# Mutating an antibody Fv against a Comamonadaceae excisionase

The target is an excisionase from Comamonadaceae, or possibly one domain of it, and the binder is an antibody Fv.

Target sequence: MEPEWVLASKYQELTGVTPMAIHQRRKEGKWLDGTHCAVIGRRLYVNVKKADEWIKSQISKPRRAF

Starting heavy and light variable domains: VH: QVQLLESGGGLVQPGGSLRLSCAASGFTFSDSGMSWVRQAPGKGLEWVSGIIEDDEFTYYADSVKGRFTISRDNSKNTLYLQMNSLRAEDTAVYYCARAQSDEDGLYGFAYWGQGTLVTVSS VL: QSVLTQPPSASGTPGQRVTISCSGSSSKFDLIQLSWYQQLPGTAPKLLIYKSDSRPSGVPDRFSGSKSGTSASLAISGLQSEDEADYYCSAFDPFNFRDVFGGGTKLTVL

In silico complex, binder last:
């Protein structure tokens, strides 16, 4: 398993999720420091793999597909 | 040489608006962490707002959130602070500051302008 | 929001070593990097220390910083009359994503 950490600005380029939305998830406890995100030297980072796993965990089961 | 020069200060009524500018030279502006820091007359330093890497990650002190907006124009190497709904307690010298870059991030405020005075008085 | 507390004043005589403390209100203070600033009257602040104990180029090594537990210190050895100034500690709080300054310490050189 190989974690990948990117800056929040790079994550926004890849996904459209803004740094402010990432920080909001942090504040709400949905994304955890050390798992989904980290702040080092005023910079906000995202673990892409853990973020994808979290998104998948929020999606309804496929039998509800539209 | 790194230089930061603030402008746009002046006298304004409570409830008014003012836009501060900080002209920057001598460094790669778009890669810099920038902040506004203010100092009321005879008082200590108070951090106001910052911007990291680009215009999309801005952050604010609680005392100004919702009233002030930090932004920058990388084509003009200029940092801005739009101040709305001004109050008497916003009276201060406003400094533009740039973070110290190190290998693992942005730390401290290594470069400062000379400041611009904002007076909010009826 | 984190609060940084400094003594309002400090003093020493030329040649002395003085320390100025900065204490945090957060239990996570150990995870926070400090910076220190000197402000001479009528001038903008000058960075003395960043990352708790690093000196930028051009700052004399008689200025040093340290951090332990819930407290940080700025030490000035070989005190000189031109060191009379206001001194501020500062931190970036990564948990609330905000910068904060201490209240400042006025250093008098006697």
């Amino acid at each position: 398993m190989e974690p990948e950490w990117v800056l929040a600005s790079k994550y926004q380029e890849l996904t459209g999720v803004t740094p402010m939305a990432i920080h909001q998830r942090r504040k709400e406890g949905k994304w955890l420091d050390g798992t989904h995100c980290a702040v080092i030297g005023r910079r906000l980072y995202v673990n892409v793999k853990k973020a994808d796993e979290w998104i998948k965990s929020q999606i309804s089961k496929p039998r509800r597909a539209f | 040489q790194v230089q930061l020069l603030e402008s746009g200060g002046g006298l304004v009524q409570p409830g008014g608006s003012l836009r501060l500018s900080c002209a920057a030279s001598g460094f790669t502006f778009s890669d810099s962490g920038m902040s506004w820091v203010r100092q009321a007359p005879g008082k200590g330093l108070e951090w106001v707002s910052g911007i990291i890497e680009d215009d999309e990650f801005t952050y604010y002190a609680d005392s100004v959130k919702g009233r002030f907006t930090i932004s920058r124009d990388n084509s003009k190497n200029t940092l801005y602070l739009q101040m709305n709904s001004l109050r008497a307690e916003d009276t201060a010298v406003y400094y533009c500051a740039r973070a110290q870059s190190d290998e693992d991030g942005l730390y401290g405020f290594a470069y400062w302008g000379q400041g611009t005075l904002v007076t909010v008085s009826s | 929001q984190s609060v940084l507390t400094q003594p309002p004043s400090a003093s020493g005589t030329p040649g002395q070593r003085v320390t100025i403390s900065c204490s945090g209100s957060s239990s996570k203070f150990d995870l926070i990097q400090l910076s220190w600033y000197q402000q001479l009257p009528g001038t903008a602040p000058k960075l003395l220390i960043y990352k708790s104990d690093s000196r930028p180029s051009g700052v004399p090594d008689r200025f040093s910083g340290s951090k332990s537990g819930t407290s940080a210190s700025l030490a000035i050895s070989g005190l000189q009359s031109e060191d009379e100034a206001d001194y501020y500690c500062s931190a970036f709080d990564p948990f609330n994503f905000r910068d904060v300054f201490g209240g400042g310490t006025k250093l008098t050189v006697l």

The site on the target combines helical residues (Ala8, Ser9, Pro19, His23, Arg26, Lys27), strand residues (Leu7, Val39, Ile40, Arg43, Tyr45) and a loop at Gly41 and Arg42. Antibody residues are labelled heavy or light and numbered sequentially along each chain.

All structures and binding changes here are computed, not measured. Each mutant is built from the current lead and compared with it, beginning with the starting Fv.

## Light Asp99→Leu

Light Asp99→Leu is predicted to bind more weakly. In the lead, this CDR-L3 aspartate forms a salt bridge with target Arg42. Leucine is similar in size but has no charge to offer the arginine, which probably accounts for the drop. The mutant's own pose is too uncertain to confirm that, and the aspartate stays.

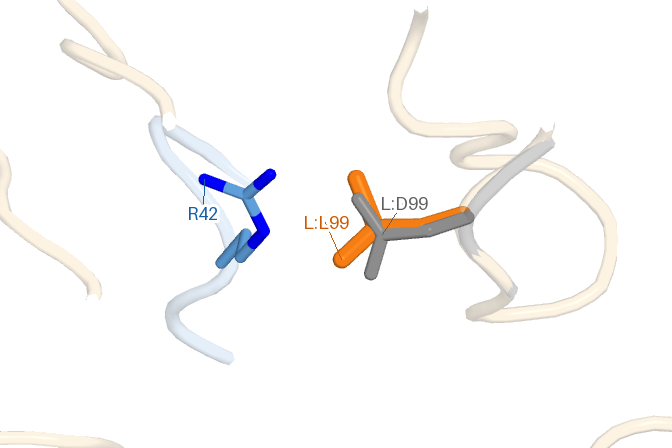
Light Asp99→Leu overlaid on the lead's pose near target Arg42, with the old side chain gray, the new one orange and target residues blue. Throughout, dashed lines are the polar contacts of just the one model drawn; a bond that most other predictions lack is treated as absent in the text.

## Heavy Leu106→Val, heavy Tyr107→His and light Phe92→Ala

Together, heavy Leu106→Val, heavy Tyr107→His and light Phe92→Ala are expected to reduce affinity sharply. In CDR-H3, the heavy Leu106 backbone hydrogen-bonds to target Gly41 and Arg42, while heavy Tyr107 rests against Gly41. Light Phe92, in CDR-L3, covers target Val39 and Arg42.

All three side chains shrink around the same loop, plausibly leaving it poorly enclosed. The mutant has no reliable pose, the blame cannot be divided, and the set is dropped.

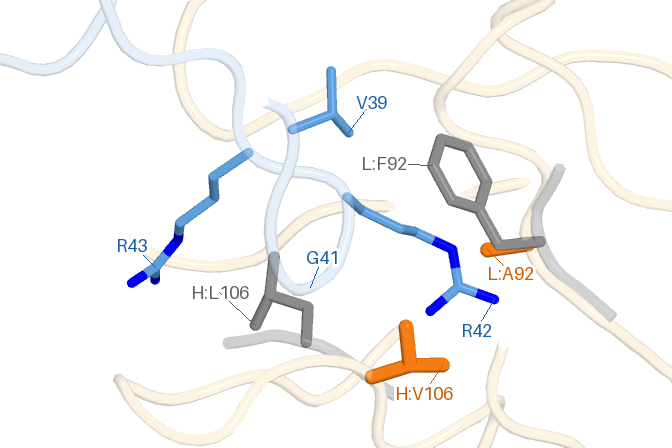
Heavy Leu106→Val and light Phe92→Ala overlaid on the lead's pose, with target Val39, Gly41, Arg42 and Arg43.

## Heavy Tyr107→Ile

Predicted affinity is about the same with heavy Tyr107→Ile. The tyrosine lies against target Gly41, whereas isoleucine makes no consistent contact, so that packing seems to contribute little. The lead is unchanged.

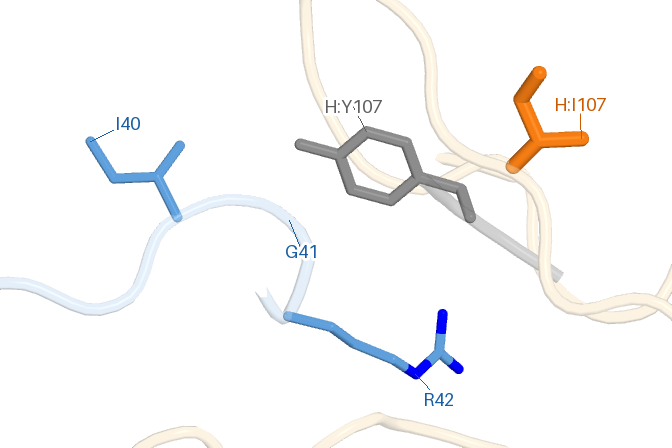
Heavy Tyr107→Ile beside target Ile40, Gly41 and Arg42.

## Heavy Gly108→Phe

Heavy Gly108→Phe leaves predicted affinity essentially unchanged. Both glycine and phenylalanine only graze target Arg42 from this CDR-H3 position, although light Phe97 now settles against that arginine. There is apparently room for a ring but little for it to do, and it is not kept.

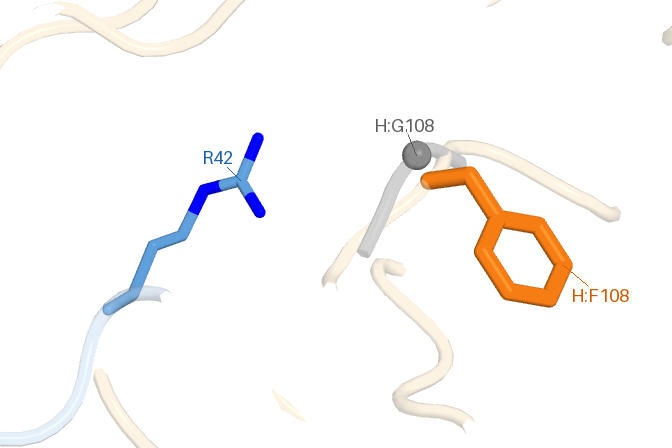
Heavy Gly108→Phe near target Arg42.

## Heavy Glu56→Thr, light Phe92→Tyr and light Phe97→Ser

The mutant with heavy Glu56→Thr, light Phe92→Tyr and light Phe97→Ser is predicted to bind much more weakly. Heavy Glu56, in CDR-H2, has no lasting contact to lose. The two CDR-L3 rings both touch target Val39, with light Phe92 also reaching Arg42 and light Phe97 reaching His23.

Serine removes one ring and tyrosine adds a hydroxyl to the other, so a less hydrophobic cover for Val39 is a reasonable suspect. With three mutations and no dependable pose, that remains a guess. None is retained.

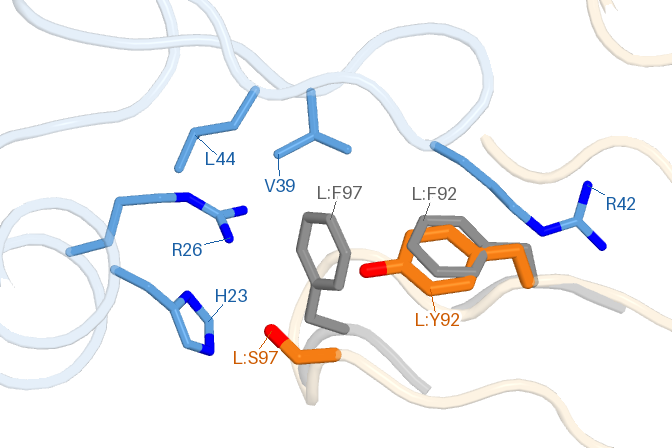
Light Phe92→Tyr and Phe97→Ser overlaid on the lead's pose, with target His23, Arg26, Val39, Arg42 and Leu44.

## Light Phe92→Trp

On its own, light Phe92→Trp is expected to reduce affinity. Tryptophan is still aromatic, but its larger double ring may not fit where phenylalanine meets target Val39 and Arg42. The mutant cannot be placed with confidence, and phenylalanine stays.

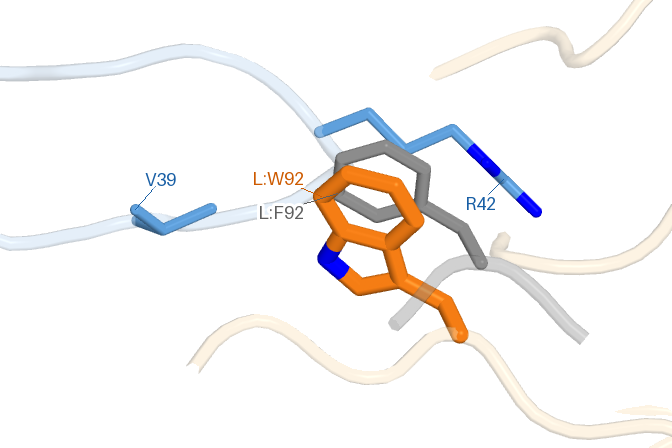
Light Phe92→Trp beside target Val39 and Arg42.

## Heavy Leu106→Gly, heavy Tyr107→Asn and light Asp99→Asn

Predicted affinity is lower with heavy Leu106→Gly, heavy Tyr107→Asn and light Asp99→Asn. Asparagine keeps the shape of light Asp99 but loses the charge that pairs with target Arg42. Glycine at heavy 106 could loosen the backbone that hydrogen-bonds to target Gly41 and Arg42.

Either could contribute, while the earlier isoleucine result makes losing heavy Tyr107 a less likely cause. No trustworthy pose emerges, and the lead stands.

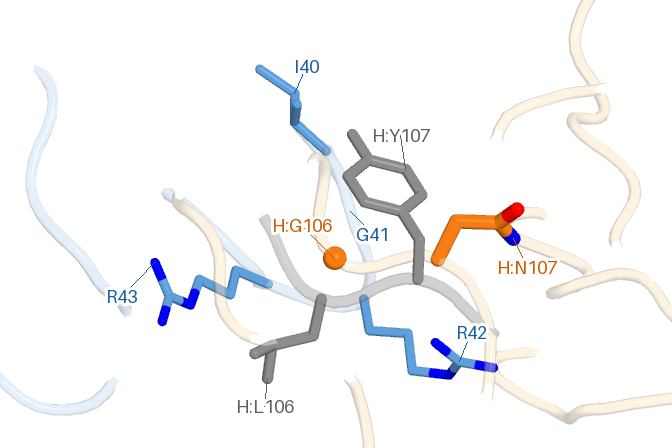
Heavy Leu106→Gly and Tyr107→Asn overlaid on the lead's pose, with target Ile40, Gly41, Arg42 and Arg43.

## Light Phe92→Met

Light Phe92→Met is predicted to bind far more weakly. Methionine is hydrophobic, but its flexible chain lacks the flat face that phenylalanine presents to target Val39 and Arg42. The pose is again uncertain. Taken with the milder loss from tryptophan, this suggests the position needs an aromatic ring of the right size, and the lead keeps its phenylalanine.

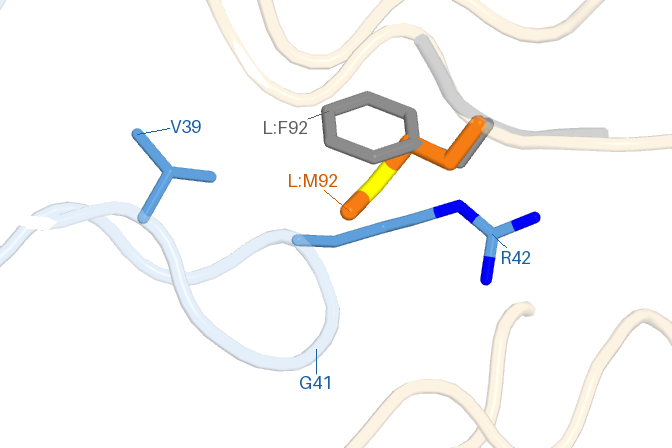
Light Phe92→Met overlaid on the lead's pose, with target Val39, Gly41 and Arg42.

## Heavy Ile52→Val, Phe57→Leu and Gly108→Lys

Combining heavy Ile52→Val, Phe57→Leu and Gly108→Lys is expected to reduce affinity. In CDR-H2, heavy Ile52 leans on target Arg42, and heavy Phe57 contacts target Pro19, Met20 and Leu44. Both replacements offer less surface, while lysine at heavy 108 brings a positive charge near Arg42. Any of these could hurt, and there is no reliable pose to inspect. All three are discarded.

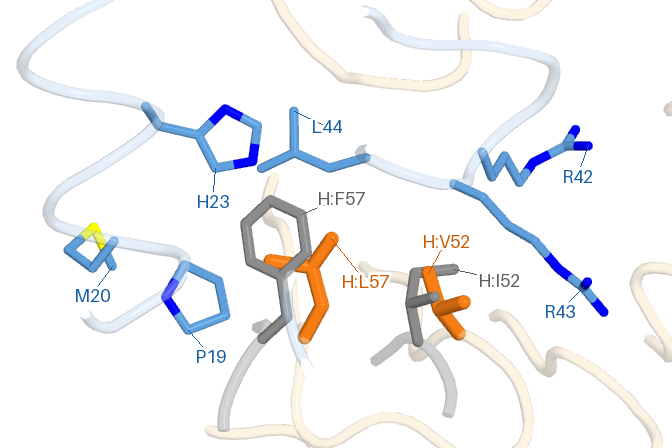
Heavy Phe57→Leu and Ile52→Val with target Pro19, Met20, His23, Arg42, Arg43 and Leu44.

## Heavy Phe57→Tyr, light Leu34→Ile and light Phe95→Lys

With heavy Phe57→Tyr, light Leu34→Ile and light Phe95→Lys, the Fv is predicted to bind more tightly. The ring at heavy 57 trades target Pro19, Met20 and Leu44 for His23. Light Phe95, in CDR-L3, only brushes target His23, Arg26 and Asp33, whereas the lysine hydrogen-bonds to Arg26 through its backbone. Light 34, in CDR-L1, has no regular contact before or after.

Elsewhere, heavy Asp54 now rests against target Leu7 and hydrogen-bonds to Ser9, including its backbone. The gain may reflect a modest reseating of CDR-H2, but no single mutation can be credited. This mutant becomes the current lead.

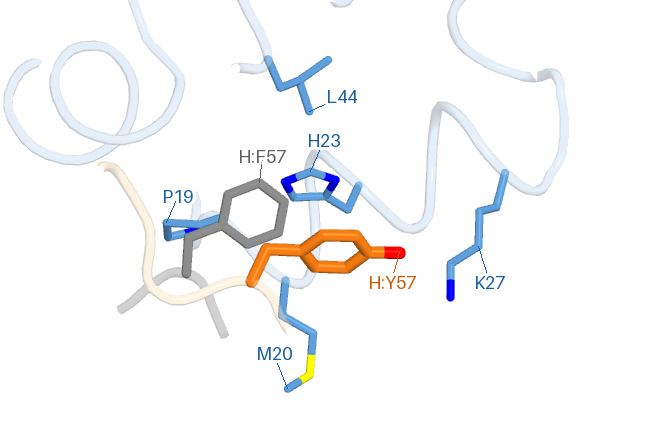
Heavy Phe57→Tyr with target Pro19, Met20, His23, Lys27 and Leu44.

## Heavy Gly33→Asp

Heavy Gly33→Asp is expected to enhance affinity. The CDR-H1 glycine makes no stable contact, but aspartate forms a salt bridge with target Arg43, which also pairs with heavy Glu53. An arginine's broad guanidinium group can serve more than one carboxylate, making this a likely source of the gain.

The surroundings adjust too. The heavy Gly105 backbone gains hydrogen bonds to target Arg42, heavy Leu106 replaces heavy Tyr107 against target Gly41, and heavy Asp55 loses touch with target Ala8. The aspartate is carried into the current lead.

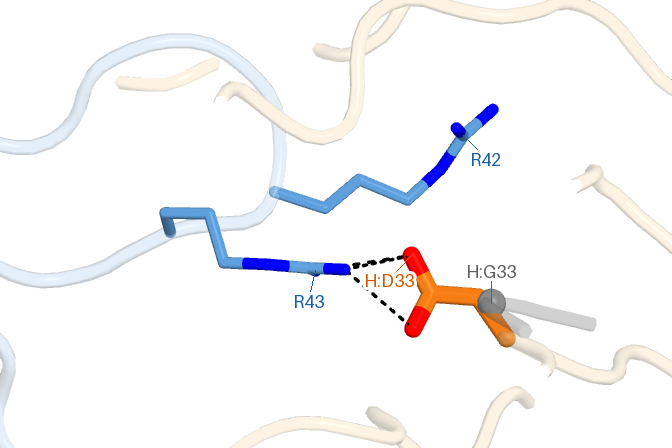
Heavy Gly33→Asp beside target Arg42 and Arg43.

## Heavy Glu103→Asp, heavy Tyr107→Ser and light Pro94→Ala

Heavy Glu103→Asp, heavy Tyr107→Ser and light Pro94→Ala make no clear difference to predicted affinity. Shortening heavy Glu103 in CDR-H3 removes only glancing contacts with target Arg43 and Tyr45. Serine preserves the backbone hydrogen bond that heavy Tyr107 now makes to target Arg42.

In CDR-L3, alanine keeps both the backbone bond to target Arg26 and the packing against Val39. Backbone interactions can survive a change of side chain, which probably explains the tolerance. The lead is kept.

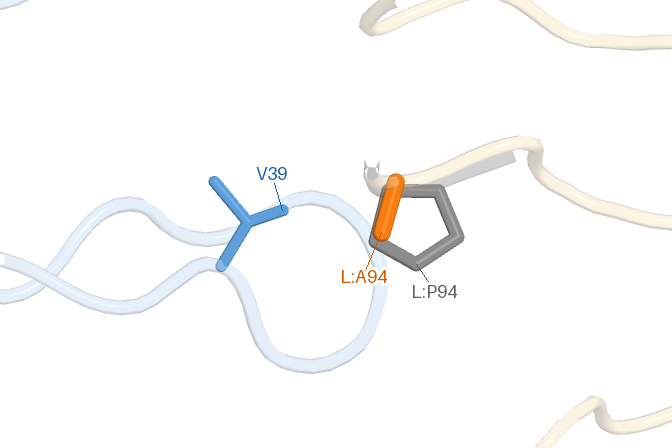
Light Pro94→Ala beside target Val39.

## Heavy Asp55→Tyr, light Phe92→Ala and light Asp99→Gly

Predicted affinity is much lower for heavy Asp55→Tyr, light Phe92→Ala and light Asp99→Gly, and the complex cannot be modelled confidently. The mutant gives up both the salt bridge to target Arg42 and the ring covering Val39, Gly41 and Arg42. That fits the earlier single mutants at light 92 and 99. Any effect of the bulky tyrosine in CDR-H2, where aspartate touches target Pro19, is masked. The set is dropped.

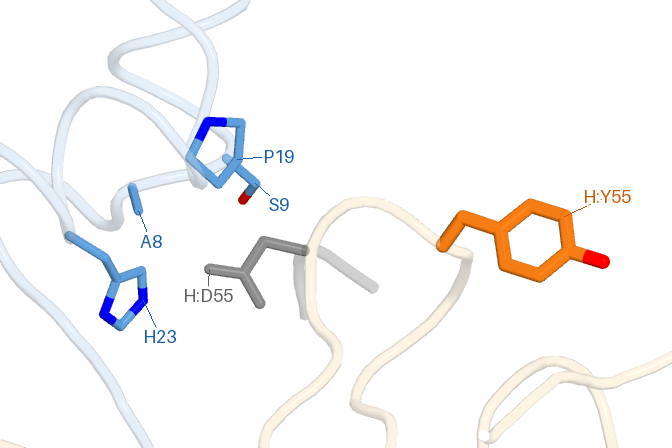
Heavy Asp55→Tyr overlaid on the lead's pose, with target Ala8, Ser9, Pro19 and His23.

## Heavy Asp33→Asn, heavy Ile52→Glu and light Pro94→Asn

Heavy Asp33→Asn, heavy Ile52→Glu and light Pro94→Asn are expected to reduce affinity greatly. Neutralizing heavy Asp33 forfeits its salt bridge with target Arg43. The other mutations put polar groups where nonpolar side chains meet target Arg42 and Val39, respectively.

Glutamate might seem a natural partner for Arg42, but an arginine also needs packing along its side chain. Without a credible pose the causes stay unresolved, and the lead is unchanged.

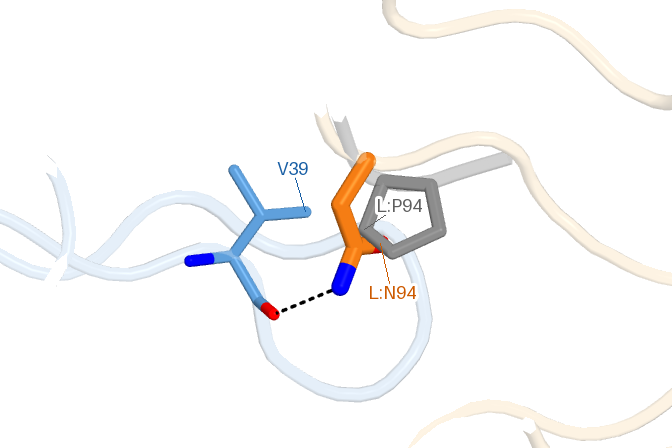
Light Pro94→Asn beside target Val39.

## Heavy Tyr107→Ile in the current lead

In this background, heavy Tyr107→Ile is predicted to bind about as tightly as the lead. The position loses its backbone hydrogen bond to target Arg42, as heavy Gly105 does with its own, while heavy Leu106 gains packing against that arginine. CDR-H3 seems able to exchange one set of contacts for another. Tyrosine is retained.

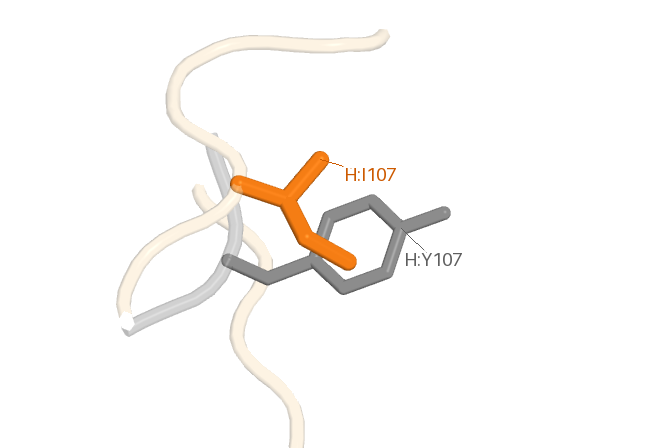
Close-up of heavy Tyr107→Ile, with no target residue near enough to be drawn.

## Heavy Gly105→Ser

Heavy Gly105→Ser is predicted to bind more weakly. Glycine's backbone hydrogen-bonds to target Arg42, while serine has no persistent contact. Heavy Asp54 also loses its packing against target Leu7 and a hydrogen bond to Ser9.

The previous mutant gives up the heavy Gly105 bonds without a predicted penalty, so their loss alone is an incomplete explanation. Serine may restrict the loop's shape and shift the wider interface. Glycine stays.

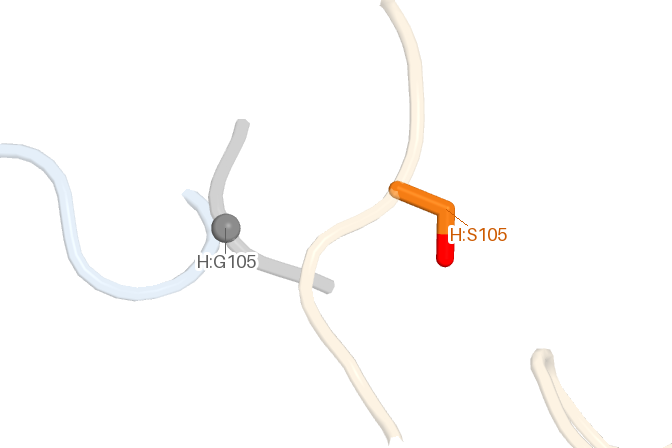
Heavy Gly105→Ser, with the lead overlaid on the mutant's pose and no target residue near enough to be drawn.

## The resulting Fv and what the target favors

The best design overall carries heavy Gly33→Asp, heavy Phe57→Tyr, light Leu34→Ile and light Phe95→Lys. It is predicted to bind much more tightly than the starting Fv, with moderate confidence in the modelled interface.

Final sequences: VH: QVQLLESGGGLVQPGGSLRLSCAASGFTFSDSDMSWVRQAPGKGLEWVSGIIEDDEYTYYADSVKGRFTISRDNSKNTLYLQMNSLRAEDTAVYYCARAQSDEDGLYGFAYWGQGTLVTVSS VL: QSVLTQPPSASGTPGQRVTISCSGSSSKFDLIQISWYQQLPGTAPKLLIYKSDSRPSGVPDRFSGSKSGTSASLAISGLQSEDEADYYCSAFDPKNFRDVFGGGTKLTVL

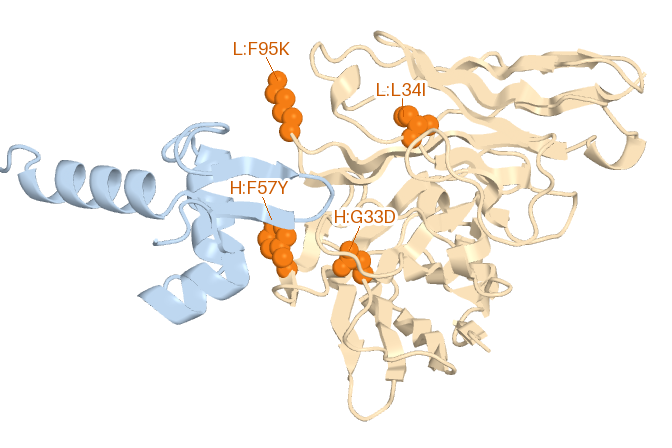
The whole final complex, with the target pale blue, the binder pale orange and side chains that differ from the start as orange spheres.

The predictions favor a binder that grips the target's Val39 to Arg43 segment with both charge and shape. Target Arg42 wants an acid at light 99, and Arg43 wants one at heavy 33, alongside heavy Glu53. Phenylalanine is the preferred side chain at light 92, with heavy Ile52 and light Phe97 adding nonpolar packing, and glycine suits heavy 105.

Around that core, heavy Asp54 meets target Leu7 and Ser9, heavy Tyr57 meets His23, and the backbone of light 94 and 95 holds Arg26, though their separate contributions are unknown. Heavy 107 tolerates several side chains. Framework heavy Lys65 sits near target Lys27, a possible repulsion that remains untested.

The predictions argue against removing the acids that face the arginines, swapping light Phe92 for a bulkier or nonaromatic residue, or stripping several packing contacts around the target's loop at once.